# Design review: an antibody Fv against an AsnC/Lrp ligand-binding domain

The binder covered a largely hydrophobic stretch of β-strands, with neighboring loops and the edge of a helix, on an AsnC/Lrp ligand-binding domain-containing transcription regulator from Chloroflexota. All structures and binding outcomes here were computed, and none was measured in the laboratory.

Target sequence: MPAKAFVLIETEVGRTKDVVATLQGKKVKEIKSVDLVTGPYDVIAVVEHDDFNAVGALVTEKIHPIPGIKRTVTCLSIRVS

Starting design: VH: QVQLVQSGAEVKKPGSSVKVSCKASGGTLSNSLVSWVRQAPGQGLEWMGWIIPSIGSTNYAQKFQGRVIITADESSNTAYMELNSLKSEDTAVYYCAKHKLFKYGNGWLLALDGSVIWGQGTMVTVSS VL: DIVLTQTPLSLPVSLGDQASISCRSSQSFVDSDGNSFLHWYLQKPGQSPKLLIYKVSDRASGVPDRFSGSGSGTDFTLKISRVEAEDLGVYFCSQYDSQAPETFGAGTKLELK

In silico complex, binder last:
Amino acid sequence: MPAKAFVLIETEVGRTKDVVATLQGKKVKEIKSVDLVTGPYDVIAVVEHDDFNAVGALVTEKIHPIPGIKRTVTCLSIRVS
Amino acid sequence: QVQLVQSGAEVKKPGSSVKVSCKASGGTLSNSLVSWVRQAPGQGLEWMGWIIPSIGSTNYAQKFQGRVIITADESSNTAYMELNSLKSEDTAVYYCAKHKLFKYGNGWLLALDGSVIWGQGTMVTVSS
Amino acid sequence: DIVLTQTPLSLPVSLGDQASISCRSSQSFVDSDGNSFLHWYLQKPGQSPKLLIYKVSDRASGVPDRFSGSGSGTDFTLKISRVEAEDLGVYFCSQYDSQAPETFGAGTKLELK
């Protein structure tokens, strides 16, 4: 099954739209959605990959370097049955 | 600051039950996952189970399935762990820990951001 | 289930020494659908565990920079560059799992001499 991670992104003041546009413009196939959210974080990027190492590398190489990102939190989906 | 305050120490006989409470103060158990971990004297940490208080969903370690009941009461900001059919090997310090969750769509996201908070522990002694 | 194997189980040191503690996971956190990152805790006598390092290398709030974590795949290391008296205690590694939120290693006791 593909590995799925949720990257919660806090942006610098006034930078949220730029960060969203950059994430969407990269056209990275593993980034399945980029949403504006309310709460302690501004953006959620949903990342899926067959290999979880690739998810970690994707976050480090493609997300963290984007100008305007203040911090990120990687989250795991909790299975509720 | 959120703190987890647990109920006091208990001395129990084999075959009886114990119910340990874990109250959040300075915050809420909404948007939280509460886990229970025990530590026998001189031993390591052993995960027992968790609850998501807002929806009442639980997950139990297989070792404790059928003996442990984890519940929560959001109105009092308190989670509970009940362990039944006590044996001397259940003598341990029992901890609760609160993990941050974010709600997203129909599911929950466990934050890996270092924000976990532990209760002070509850000593349960099982002796004849 | 993930099994975390810590070595050594006991690590005698002198104050000011460098200390290194290893944790090996039975599964790569990248091979399962519920993968988690490795964490490190310190438990002092009579206290609850306190988080030191999360996500392999990130220091928790208030943790001095003499603590560092590293590793990849299944092999992880906690280093203390200069051991102080307040660092003595038992160190646990832990890892989240899709089937259980956390698995713990057996612990490494950092002690004088």

Numbering runs sequentially along each chain, without an antibody scheme. At the start, heavy-chain CDR-H3 formed backbone hydrogen bonds with target T74, L76 and I78, while light-chain CDR-L1 met target F52 and R79.

## 1. Light-chain position 96

Changing Y to A at position 96 in CDR-L3 gave a better predicted binder, which became the current lead. The tyrosine had no consistent target contact, and alanine only grazed target L76. Removing bulk may have let nearby loops settle, though the contacts did not establish a cause.

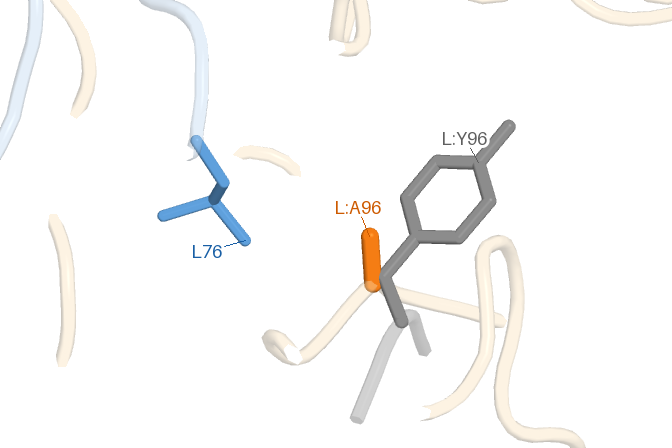
Light-chain Y to A at position 96 near target L76, with the old side chain gray, the new one orange and target residues blue. These views use one predicted model apiece and draw its polar contacts as dashes; only those that persist from model to model count as bonds in the text.

## 2. Light-chain position 28

With S to Q at position 28 in CDR-L1, the ranking was essentially unchanged. Serine had made no lasting contact, whereas the longer glutamine hydrogen-bonded to the backbone of target D50. An exposed bond competes with water, which may explain the lack of benefit. Serine stayed.

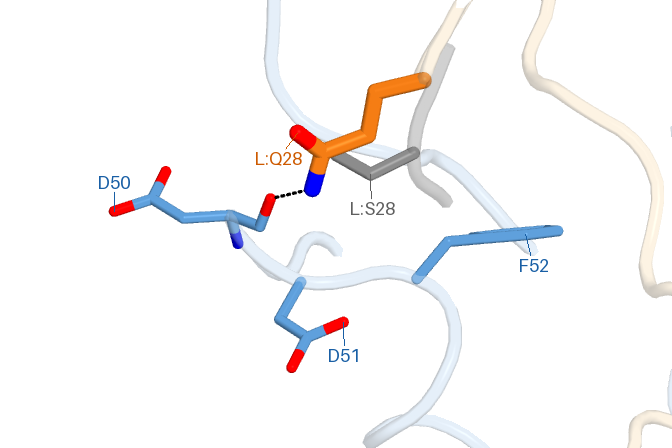
Light-chain S to Q at position 28 near target D50, D51 and F52, with the old binder overlaid on the new pose.

## 3. Heavy-chain position 109

The edit L to W at position 109 in CDR-H3 ranked far lower and was dropped. Leucine had nestled against target F6, C75 and S77, but the candidate could not be placed reliably. Tryptophan was probably too large for that space.

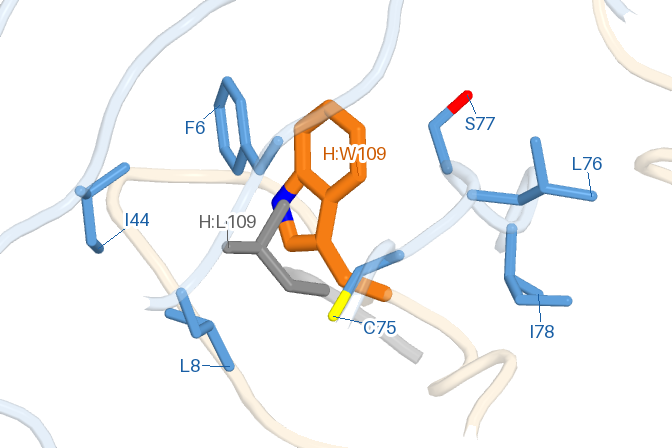
Heavy-chain L to W at position 109 among target residues including F6, C75 and S77.

## 4. Heavy-chain position 110

Substituting L to T at position 110 in CDR-H3 was computed to be strongly unfavorable, so leucine remained. It had paired its backbone with target L76 and rested its side chain on target I78. The candidate's binding mode was uncertain; short, polar threonine plausibly gave too little hydrophobic cover.

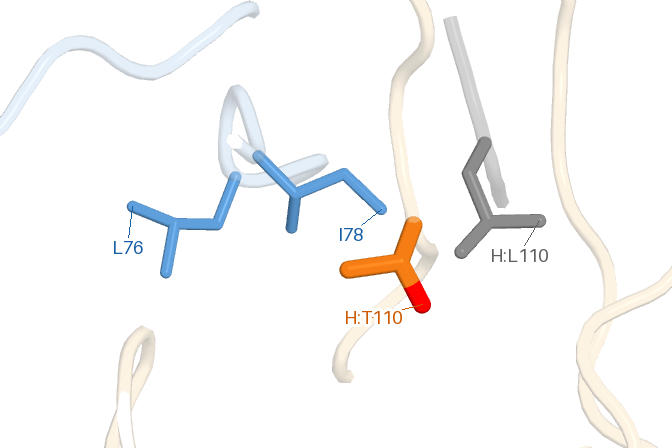
Heavy-chain L to T at position 110 beside target L76 and I78.

## 5. Light-chain position 32

The candidate with S to R at position 32 in CDR-L1 came out level in the prediction and was not adopted. Serine had no regular contact, and arginine merely brushed target M1, apparently finding no partner for its charge.

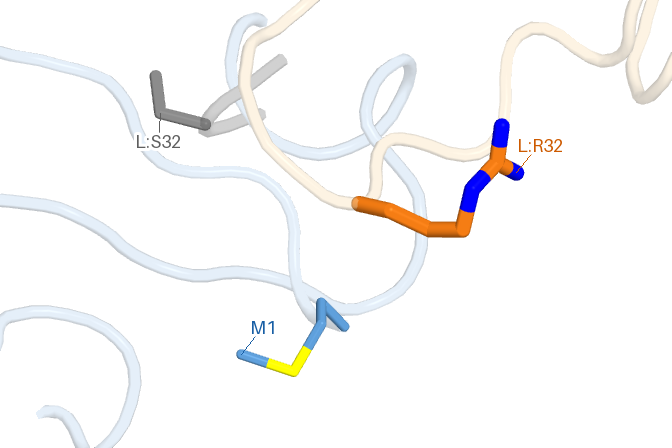
Light-chain S to R at position 32 near target M1, with the old binder overlaid on the new pose.

## 6. Light-chain position 28

An edit of S to G at position 28 left predicted binding about where it was, and the current lead stood. Glycine made a faint contact with target F52 that serine had lacked. As with glutamine, heavy-chain L112 gained packing against target T74 to no evident advantage. Position 28 appeared tolerant.

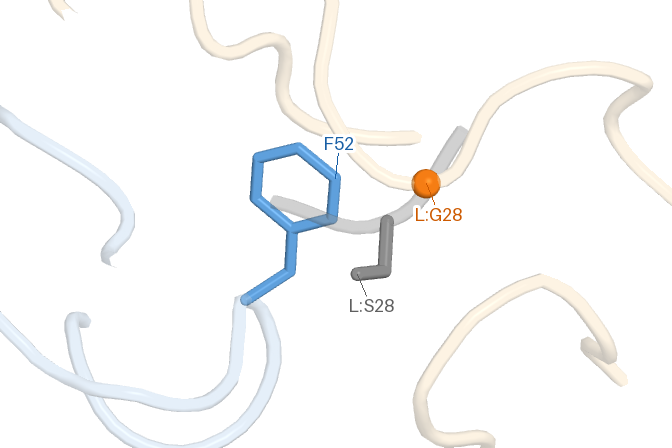
Light-chain S to G at position 28 near target F52, with the old binder overlaid on the new pose.

## 7. Heavy-chain position 50 and light-chain positions 97 and 99

This candidate combined heavy-chain W to L at position 50 with light-chain D to T at position 97 and Q to D at position 99. It outperformed the current lead in silico, and all three edits were carried forward.

In CDR-H2, tryptophan had leaned on target I78, while leucine only skimmed target V80. The CDR-L3 positions, previously without stable contacts, now lightly touched target I78, and light-chain D99 also approached target R79, a complementary charge. Heavy-chain I52 and S57 gained packing on target V80, and heavy-chain N59 hydrogen-bonded to the backbone of target R79. The smaller leucine may have made room for the target's tail, but no edit could be credited alone.

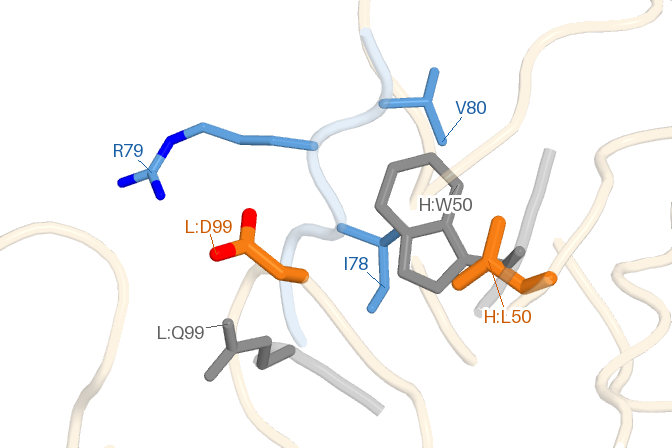
Heavy-chain W to L at position 50 and light-chain Q to D at position 99 near target I78, R79 and V80.

## 8. Heavy-chain positions 102, 112 and 113

Together, F to L at position 102, L to Y at position 112 and D to S at position 113 made a much poorer predicted binder, and none was kept. Within CDR-H3, F102 had covered target L8, P40, Y41 and C75. L112 had paired its backbone with target T74 and contacted L76, while D113 had lain against target V73. No dependable pose emerged. Reshaping several contact residues probably spoiled the fit, though their individual effects were inseparable.

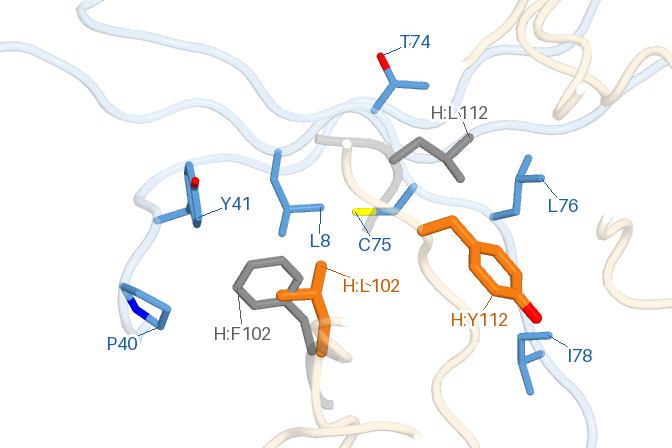
Heavy-chain F to L at position 102 and L to Y at position 112, overlaid on the earlier pose near target L8, Y41, T74 and L76.

## 9. Heavy-chain position 59

With N to H at position 59 in CDR-H2, the candidate came out far behind in the prediction and was set aside. Asparagine had hydrogen-bonded to the backbone of target R79 and S81 and touched V80; histidine held none of these contacts. Light-chain hydrogen bonds to target N53 and R79 also vanished, despite new contacts elsewhere. The bulkier ring may have fitted poorly beside the tail and shifted the binder.

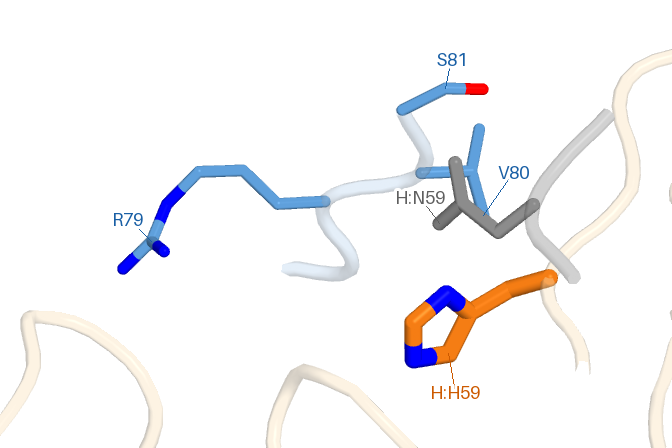
Heavy-chain N to H at position 59 beside target R79, V80 and S81.

## 10. Heavy-chain position 33 and light-chain positions 35 and 37

Heavy-chain L to S at position 33, with light-chain N to T at position 35 and F to L at position 37, underperformed heavily in silico. All were discarded.

In CDR-H1, serine lost the contact that leucine had made with target I78. In CDR-L1, leucine retained target F52 but lost V55. Light-chain T35, where asparagine had only grazed target F52, packed against target A3, K4, F52 and L76 and hydrogen-bonded to the K4 backbone. Lost hydrophobic cover may have outweighed those gains, but no edit was isolated.

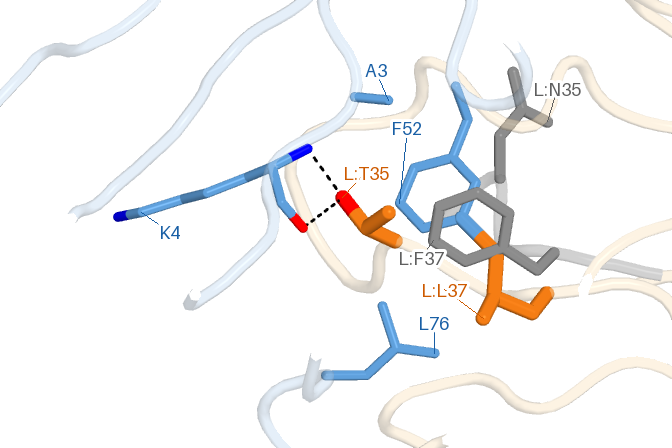
Light-chain N to T at position 35 and F to L at position 37 near target A3, K4, F52 and L76, with the old binder overlaid on the new pose.

## 11. Heavy-chain position 102

On its own, F to I at position 102 ranked much lower, so phenylalanine stayed. Isoleucine still reached target L8 and Y41 but lost P40 and C75, and contacts with target R79 and V80 slipped elsewhere. The broad aromatic ring seemed to span this patch better than a branched side chain, consistent with the leucine-containing candidate 8.

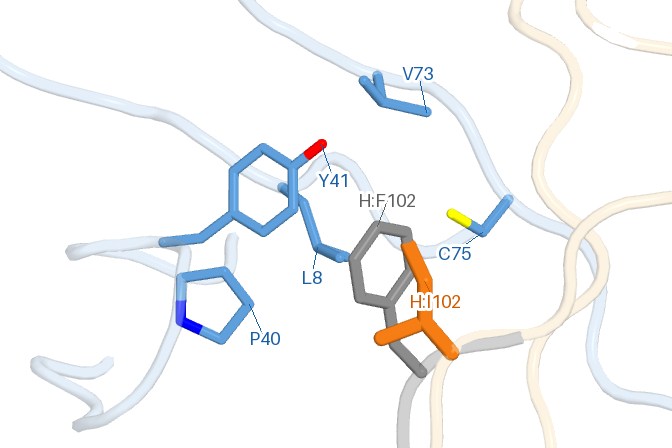
Heavy-chain F to I at position 102 among target L8, P40, Y41 and C75.

## 12. Heavy-chain position 107

The edit G to L at position 107 in CDR-H3 came out ahead in the prediction and joined the current lead. Glycine had offered no sustained contact, whereas leucine packed against target F6, probably burying more hydrophobic surface. Heavy-chain Y104 gained target L8 and V37, and heavy-chain W108 gained target V80. Meanwhile, the CDR-H2 contacts acquired in candidate 7 from I52, S57 and N59 were lost, suggesting that they were dispensable in this pose.

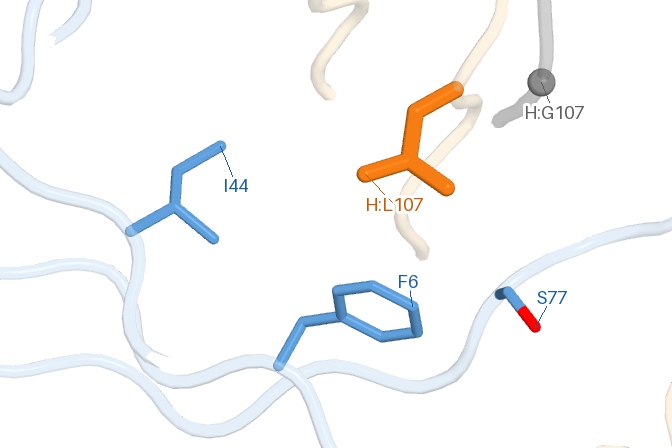
Heavy-chain G to L at position 107 near target F6, I44 and S77.

## 13. Heavy-chain position 34

Changing V to I at position 34 in CDR-H1 was computed to be neutral, and valine was retained. Neither residue engaged the target, so the extra carbon apparently had little bearing on the interface.

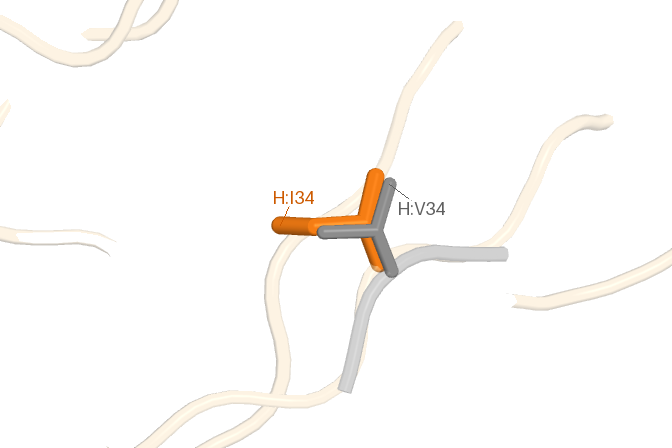
Heavy-chain V to I at position 34, with no target residue close enough to be drawn.

## 14. Light-chain position 35

The candidate with N to Y at position 35 ranked alongside the current lead and did not replace it. Asparagine had by now settled against target L76. Tyrosine kept that contact and added target A3 and K4, while heavy-chain L112 lost packing on target T74. These changes may have canceled out.

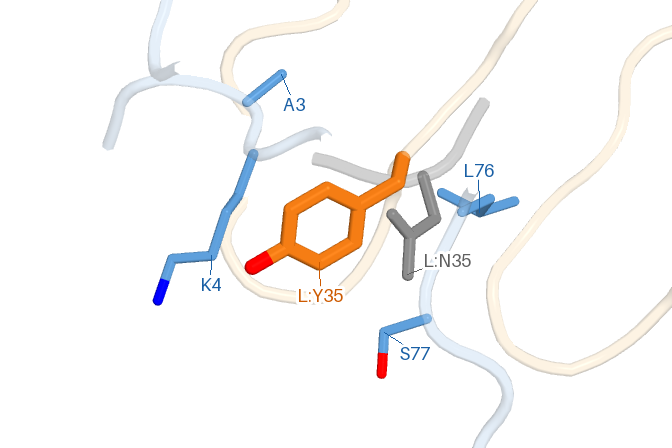
Light-chain N to Y at position 35 near target A3, K4, L76 and S77.

## 15. Heavy-chain position 110 and light-chain positions 29 and 99

Heavy-chain L to G at position 110, plus light-chain F to W at position 29 and D to G at position 99, produced a far poorer predicted binder. The current lead was kept.

Heavy-chain G110 preserved the backbone bond to target L76 but lost packing on I78. Light-chain G99 gave up the salt bridge that aspartate had by then formed with target R79. Light-chain W29 spread over target M1, P2 and A3, where phenylalanine had only brushed M1. Blame could not be apportioned, although the result agreed with candidate 4 in suggesting that position 110 needed a substantial hydrophobic side chain.

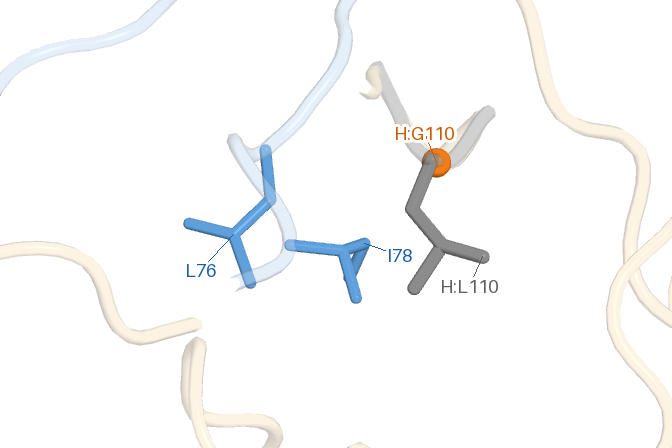
Heavy-chain L to G at position 110 beside target L76 and I78.

## The resulting design

Candidate 12 was the best overall, ranking far above the start with a confidently predicted interface. It carried heavy-chain W to L at position 50 and G to L at position 107, with light-chain Y to A at position 96, D to T at position 97 and Q to D at position 99.

Final design: VH: QVQLVQSGAEVKKPGSSVKVSCKASGGTLSNSLVSWVRQAPGQGLEWMGLIIPSIGSTNYAQKFQGRVIITADESSNTAYMELNSLKSEDTAVYYCAKHKLFKYGNLWLLALDGSVIWGQGTMVTVSS VL: DIVLTQTPLSLPVSLGDQASISCRSSQSFVDSDGNSFLHWYLQKPGQSPKLLIYKVSDRASGVPDRFSGSGSGTDFTLKISRVEAEDLGVYFCSQATSDAPETFGAGTKLELK

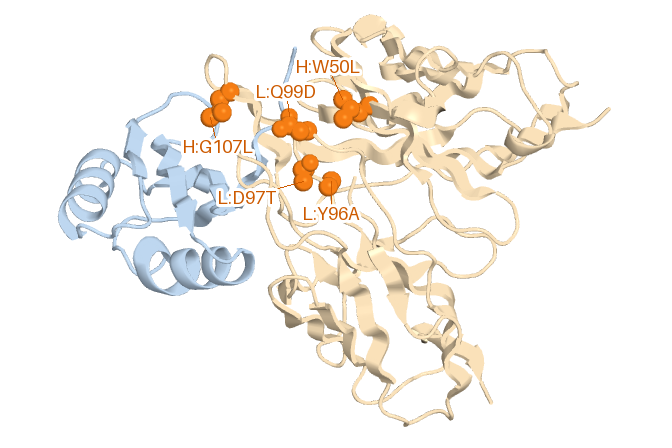
The final complex, with the target pale blue, the binder pale orange and side chains that differ from the start as orange spheres.

## What the target wanted from a binder

The predictions favored a CDR-H3 that paired the backbone of heavy-chain W108, L110 and L112 with target I78, L76 and T74, surrounded by well-fitted hydrophobic side chains. On the heavy chain, this meant an aromatic ring at position 102 over target L8, P40, Y41 and C75, leucines at 107 and 109 against target F6, and leucine at 110 against target I78. Heavy-chain Y104, never varied, covered target L8, V37 and I44.

Around this core, the favored design placed heavy-chain L33 on target I78, light-chain F37 on target F52 and L76, and acidic light-chain D33 and D99 against target R79, though none was tested singly. Small side chains at light-chain position 96 and, less certainly, heavy-chain position 50 were preferred to the original aromatics.

On the heavy chain, the predictions argued against tryptophan at 109, isoleucine at 102, small or polar residues at 110 and histidine at 59. Extra rim contacts from light-chain positions 28, 32 and 35 brought no clear predicted gain.